The binder covers a patch of a Cytophaga 3-hydroxymyristoyl/3-hydroxydecanoyl-(acyl carrier protein) dehydratase made up of an exposed strand edge, the helix beside it and nearby loops. All structures and binding changes here are computed from modelled interfaces, not measured.

Target: MLVDNLYRVVSNQKDAAVIRVHLEVNASHEIFKGHFPEVPVLPGVCMVQCIKELIEESLLVKTQIDKGDMIKFLSMLNPVESNSIQAEISIKEKTETRIVFQATLKNEDRFLLKYSGSLVVLN

Starting binder, 91 residues: DDDDNRMVQILPLGRAGDEDAEVLILYPDEESDDPNVYRVIELSFSRLPEPLKDYVRAAHRRFAAAVGADEEDVEEFEAEPPKRLVRELIQ

This is the structural model for those sequences.
Amino acid sequence: MLVDNLYRVVSNQKDAAVIRVHLEVNASHEIFKGHFPEVPVLPGVCMVQCIKELIEESLLVKTQIDKGDMIKFLSMLNPVESNSIQAEISIKEKTETRIVFQATLKNEDRFLLKYSGSLVVLN
Amino acid sequence: DDDDNRMVQILPLGRAGDEDAEVLILYPDEESDDPNVYRVIELSFSRLPEPLKDYVRAAHRRFAAAVGADEEDVEEFEAEPPKRLVRELIQ
């Protein structure tokens, strides 16, 4: 679980179908050490997993990523330079078996990722 | 294909040796005209083809601390899997 390990939740707010979370990346985390390139970069797969975990925690469900997800990466993040992430997740549909959502991650005014996808709810 | 420098990324979600642990694989969407567009799949480690299991084992050592797994066997991770192995998986 990346939340509370790679990421720290600074604030968390849910209003209707929108989840807003302020995160800080642990720039001292082992994944940023001892690897090439010399500039640390937050991996895109870690951003995807973060969004999934935030949905699971907010809605108190376990999930699995469904087919048909679309992820667009817009900027890279060097967490040593700036470690702040604003997550905004809009729940578009929620049933007993499925969640459809759209999410963005931003660092200050820069979009890092836009993610449109769905999750299968595991009971 | 000559302009595609985009990489596959693997994130193991469980402990080392757990055959039922889930794995995330992030890969370029080759059907999109936008080079920044990716797709993701999640499946159990046991369902992976053997060549991809080797890459997952290497990725597990890199990301062990991030997912709260044991950190004792963290090793240098030198290569990402070739895209063809992921294409075979997602067909």

The binder's third strand pairs with the target's backbone at I71, while binder L11, L24 and L26 gather around target V45. Each variant is compared with the template, meaning the best design so far. Mutations are always in the binder.

## Variant 1

In E42N+A65T, the original E42 forms a salt bridge with target K52 and hydrogen-bonds to the backbone of target I65; A65 only grazes target E30. The predicted effect is negative. N42 manages just a hydrogen bond to target Q64, and T65 adds a backbone bond to target N5. The shorter, neutral asparagine probably cannot replace the charge pair.

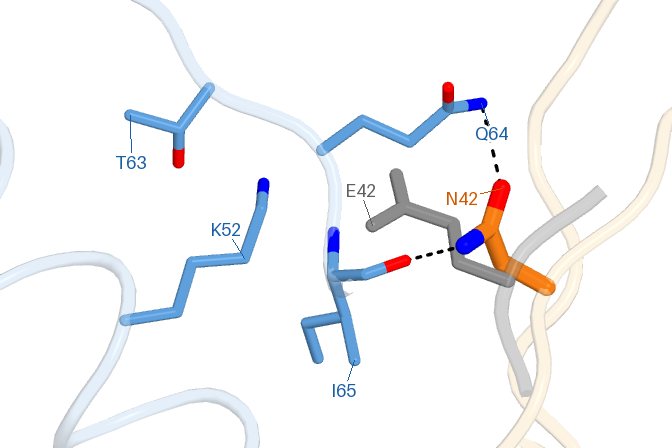
E42N beside target K52, Q64 and I65, with the old side chain gray, the new one orange and target residues blue. Only one of the repeated predictions is pictured each time, with dashes for its possible hydrogen bonds; the description keeps to bonds found in a majority of the models.

## Variant 2

L13S+E42M+R62H+A65L changes E42 again, along with L13, which rests on target Q49, and two helix residues that hardly meet the target. This is expected to hurt. M42 lies against target K52, Q64 and I65 without polar bonds, and the other three make no lasting contact. Losing the salt bridge or the leucine could each contribute.

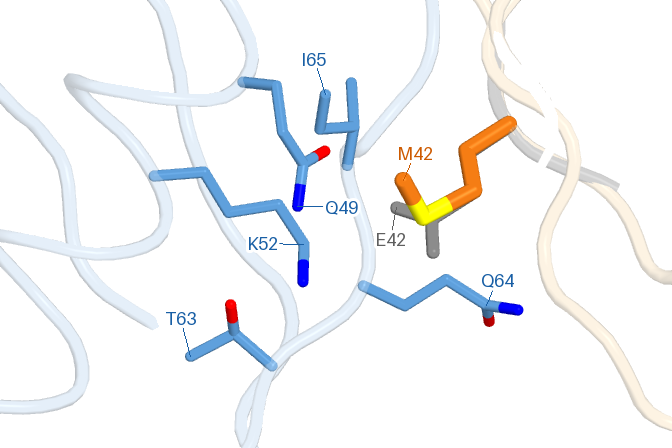
E42M with target Q49, K52, Q64 and I65.

## Variant 3

Q9F+A66E replaces a glutamine that hydrogen-bonds to the backbone of target G44 and V45, and an alanine at the fringe of target H29 and I31. The pair is predicted to strengthen binding and becomes the template. Neither new side chain makes much contact, but the pose shifts: binder L11, F63 and V67 pick up target C46, G34 and K33, respectively. That repositioning may explain the gain.

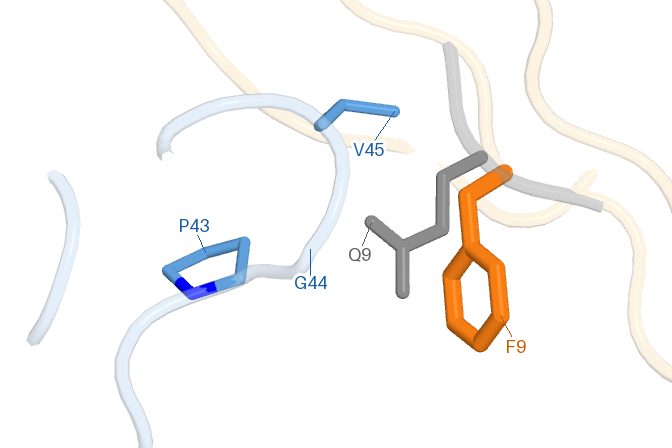
Q9F next to target P43, G44 and V45.

## Variant 4

L13D+R39F alters the leucine on target Q49 and an arginine that skims the target's K67–D69 loop. Binding is predicted to weaken sharply. F39 settles on target G68 and M70, but D13 loses contact and binder V40 leaves target V48. The added ring apparently cannot offset lost packing elsewhere, though either mutation could be responsible.

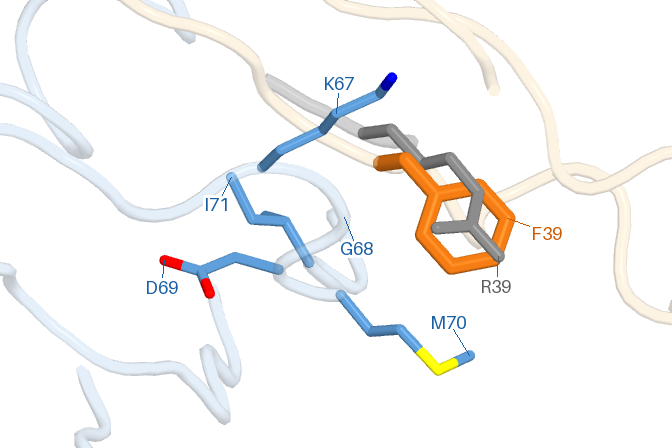
R39F beside target G68, D69 and M70.

## Variant 5

F9Y+E22M+D34E+E42I touches all three acids that form salt bridges in this template: E22 and E42 with target K52, and D34 with target K72. F9 only brushes target V45. The predicted effect is strongly negative. No reliable pose emerges, so new contacts cannot be read, but removing both partners of target K52 is a plausible cause.

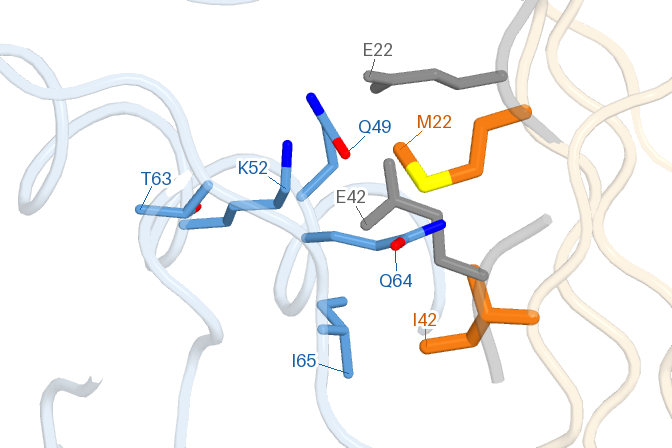
E42I and E22M laid onto the template's pose, near target Q49, K52 and Q64.

## Variant 6

N5D+F9Q+E78M+E80L returns position 9 to glutamine and replaces E78, which lies on target P43 and V45. Binder N5 and E80 have no stable contacts. The combination is expected to help, and all four mutations enter the template alongside E66.

Q9 regains its backbone hydrogen bonds. M78 spreads over target H35, F36, P43 and V45, a largely nonpolar patch that suits methionine, and its backbone bonds to that histidine. Binder R39 now bonds to the backbone of target G68, and binder E22 to target Q64. D5 and L80 remain unengaged, so Q9 and M78 are the likelier contributors.

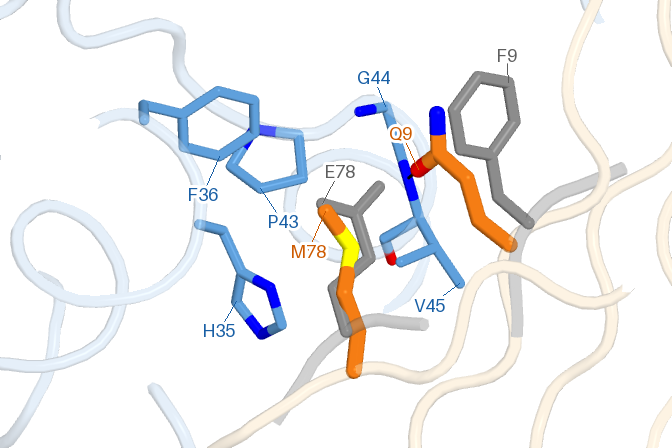
E78M and F9Q with target H35, F36, P43, G44 and V45.

## Variant 7

In L11R+L13T+E22M+E66D, both leucines start on target Q49, with L11 also on target V45. E22 bonds to target Q64, and E66 grazes target G34. The changes are predicted to weaken binding. R11 keeps its neighbours and adds target L2, T13 nearly lets go, M22 trades its hydrogen bond for packing, and D66 stays marginal. A charge against nonpolar residues may be part of the cost.

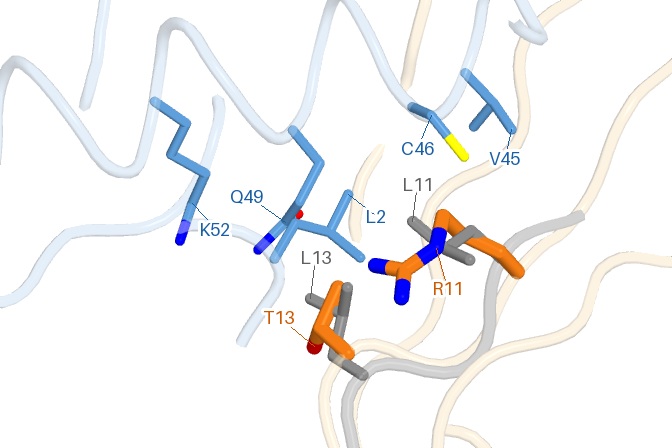
L11R and L13T near target L2, V45 and Q49.

## Variant 8

L13N+R39V swaps out the leucine on target Q49 and the arginine bonded to target G68. This is expected to hurt badly. N13 has no lasting contact, V39 hardly reaches the loop, and binder L24 slips off target I65. As in variant 4, the two positions change together, so their effects cannot be separated.

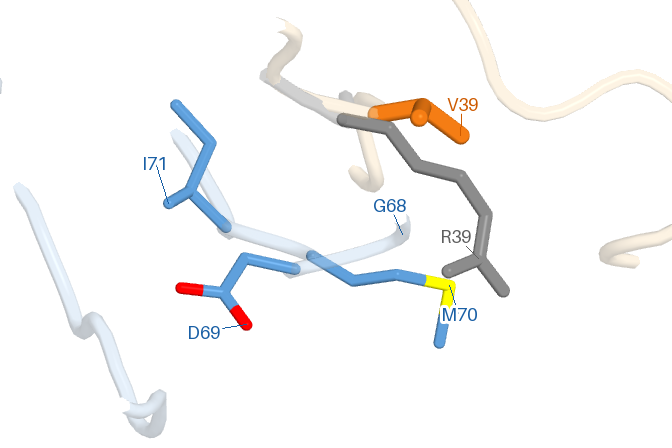
R39V beside target G68, D69 and M70.

## Variant 9

L11Q+E75I+E76L+M78Y changes L11, on target V45 and Q49, and three loop residues. E75 and E76 both hydrogen-bond to target N5, while M78 covers the patch around target F36. The predicted effect is large and negative. Q11 keeps its contacts, but I75 and L76 disengage, and Y78 gains target I31 while losing F36 and V45. The loop seems to need some polar anchoring.

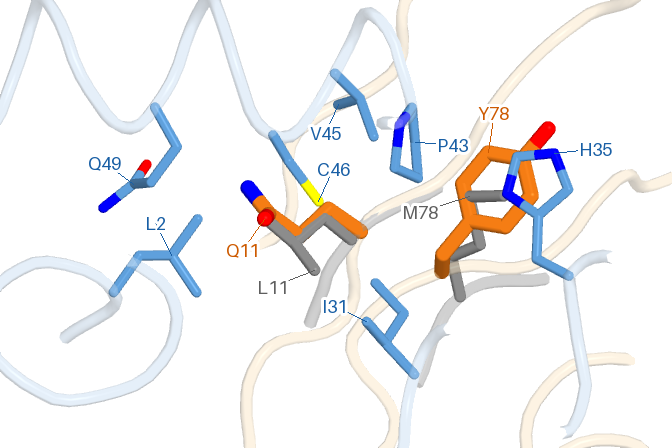
M78Y and L11Q among target I31, H35, P43, V45 and Q49.

## Variant 10

R39G+E66R removes the side chain bonded to target G68 and reverses a charge near target G34. Predicted binding is essentially unchanged, so the template stays. G39 makes little contact, while R66 bonds to the backbone of target G34. Unless these changes cancel, R39 is dispensable, which points suspicion toward L13 in variants 4 and 8.

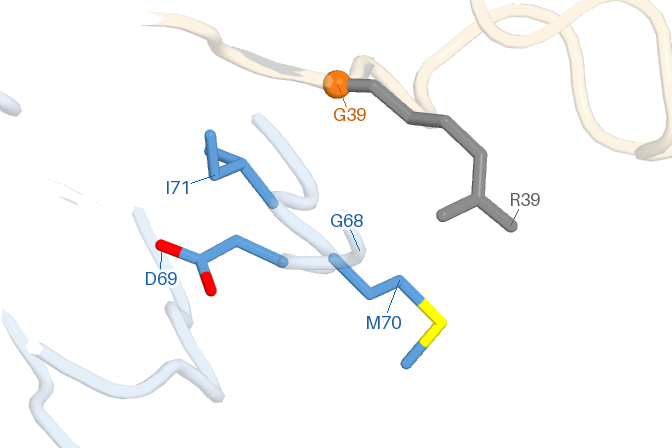
R39G alongside target G68, D69 and I71.

## Variant 11

E22R+Y38H replaces the glutamate bonded to target Q64 and a tyrosine that pairs with the backbone of target I71 and leans on target F73. The predicted effect is neutral, and neither mutation is kept. R22 merely rests against target Q64, while H38 preserves both tyrosine contacts. That makes sense, since strand pairing uses the backbone and histidine still offers a ring.

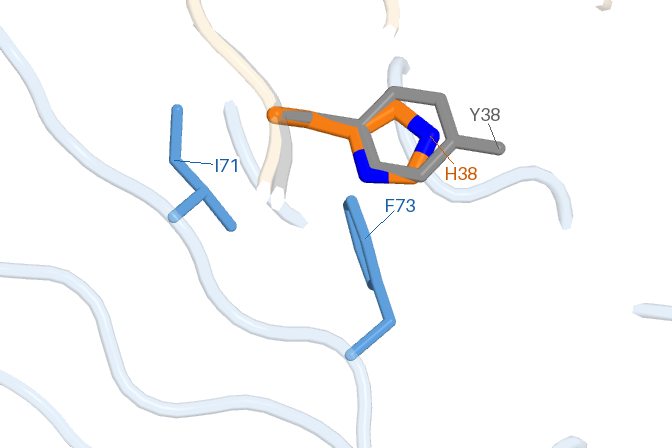
Y38H with target I71 and F73.

## Variant 12

V37A+R39K+E76Y+M78E involves V37, on target M70 and K72; R39, bonded to target G68; E76, on target L2, N5 and H29; and M78, on the target's F36 patch. It is expected neither to help nor to hurt, and the template stands. A37, K39 and E78 all lose contacts, while Y76 covers target M1, L2 and N5 and bonds to the first residue's backbone. Gains may balance losses, or M78 may matter less than its contacts suggest.

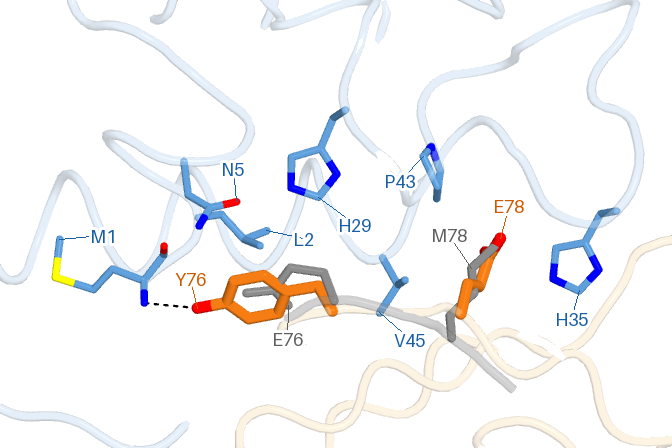
E76Y and M78E near target M1, L2, N5, H35 and P43.

## Variant 13

L26A+E75A trims a leucine lying on target G44, V45 and F73, and a glutamate bonded to target N5. The model predicts weaker binding. A26 reaches only target V45, and A75 retains just the backbone bond to target E30. A gap in the nonpolar centre is a likely cost, though the lost hydrogen bond may also count.

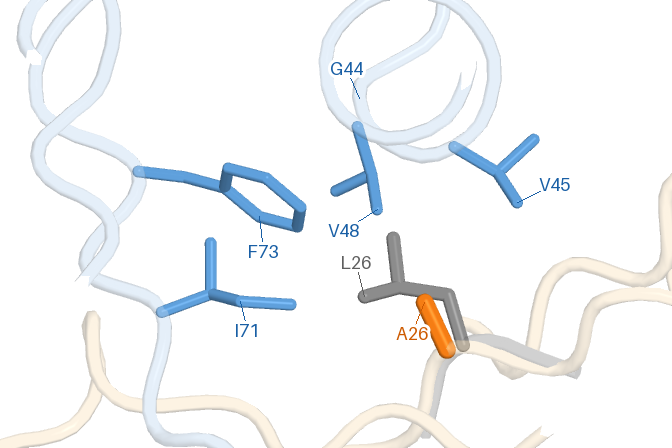
L26A among target G44, V45 and F73.

## Variant 14

L11F+Y38D+E66Y+E76Q changes residues that meet target V45 and Q49, I71 and F73, G34, and N5 and H29, respectively. It is expected to hurt considerably. F11 leaves target Q49 for L2, I31 and C46, and binder Q9 loses its bond to target G44. Y66 and Q76 both find new contacts, while D38 keeps the strand pairing. Crowding at position 11, or an acid against target F73, could explain the drop.

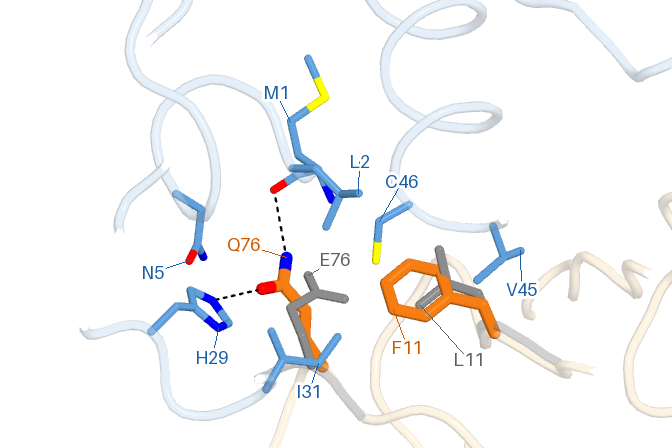
E76Q and L11F with target M1, L2, H29, I31, V45 and C46.

## Variant 15

Q9L+L11W+Y38V+E42Y replaces both residues at the target's G44–Q49 stretch from the binder's first strand, the ring on target F73, and the acid paired with target K52. Binding is predicted to weaken greatly. V38 preserves the strand pairing, but L9 loses its hydrogen bonds, W11 leaves target Q49, and Y42 offers target K52 only a neutral hydrogen bond. Extra nonpolar bulk seems a poor exchange for these polar anchors.

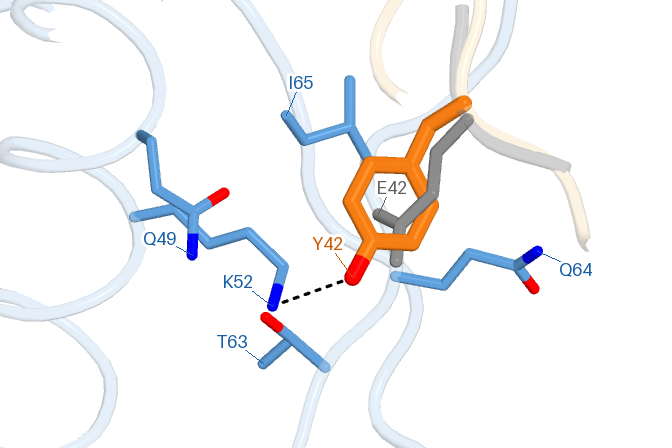
Y42 from E42Y beside target K52, Q64 and I65.

## Variant 16

In Q9I+D34Y+F63L+E76W, Q9 starts bonded to the target backbone, D34 paired with target K72, F63 on target E30, I31, G34 and H35, and E76 bonded to target N5. The predicted effect is negative. W76 spreads widely over the target's N-terminus, H29 and E30, but I9 only packs, Y34 disengages and L63 covers less. Those losses probably outweigh the larger ring's contacts.

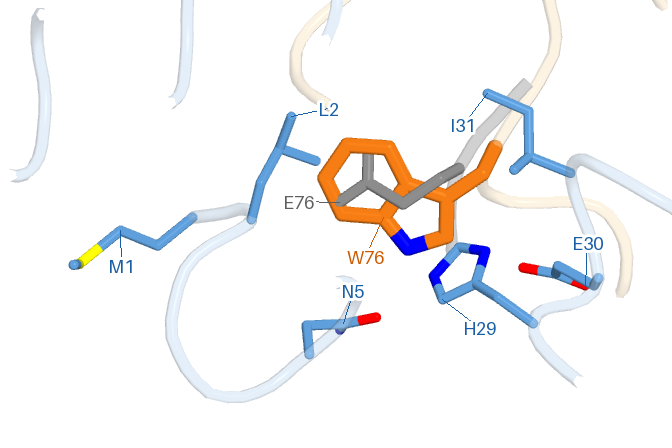
E76W against target M1, L2, N5, H29 and E30.

## The resulting design

The best design is variant 6, which differs from the start by N5D+A66E+E78M+E80L. It is predicted to bind much more strongly, with a confidently modelled interface.

Final binder: DDDDDRMVQILPLGRAGDEDAEVLILYPDEESDDPNVYRVIELSFSRLPEPLKDYVRAAHRRFAAEVGADEEDVEEFMALPPKRLVRELIQ

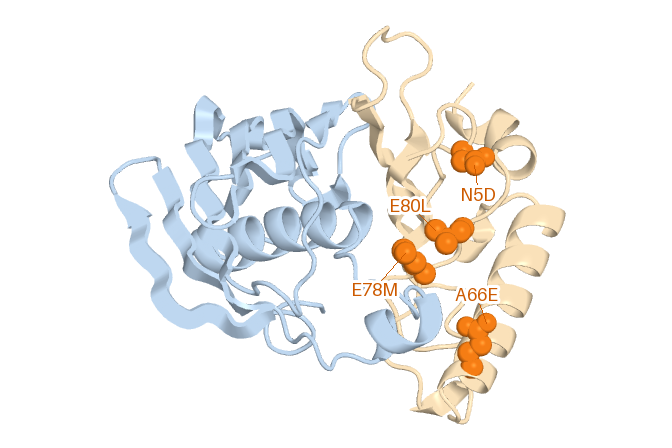
The final complex, with the target pale blue, the binder pale orange and side chains that differ from the start as orange spheres.

Every variant combines mutations, so the preferences for single positions are inferences. The predictions favor a binder strand paired with target I71, and medium-sized nonpolar side chains at binder positions 11, 13, 24 and 26 over target V45, Q49, I65 and F73. Binder F63 and M78 extend that cover toward target H35, although glutamate at 78 is tolerated in one combination.

Around this centre, they favor binder E42 for target K52, D34 for target K72, and hydrogen-bonding side chains at 75 and 76 near the target's N-terminus. Binder Q9 suits the backbone of target G44 and V45, though phenylalanine appears in one improved design. Binder positions 22, 37, 39 and 66 look more forgiving, and 38 accepts histidine.

The changes to avoid are those that recur in variants predicted to bind more weakly: removing the acid at binder position 42, putting a small polar residue at 13, and placing a polar or bulky aromatic side chain at 11.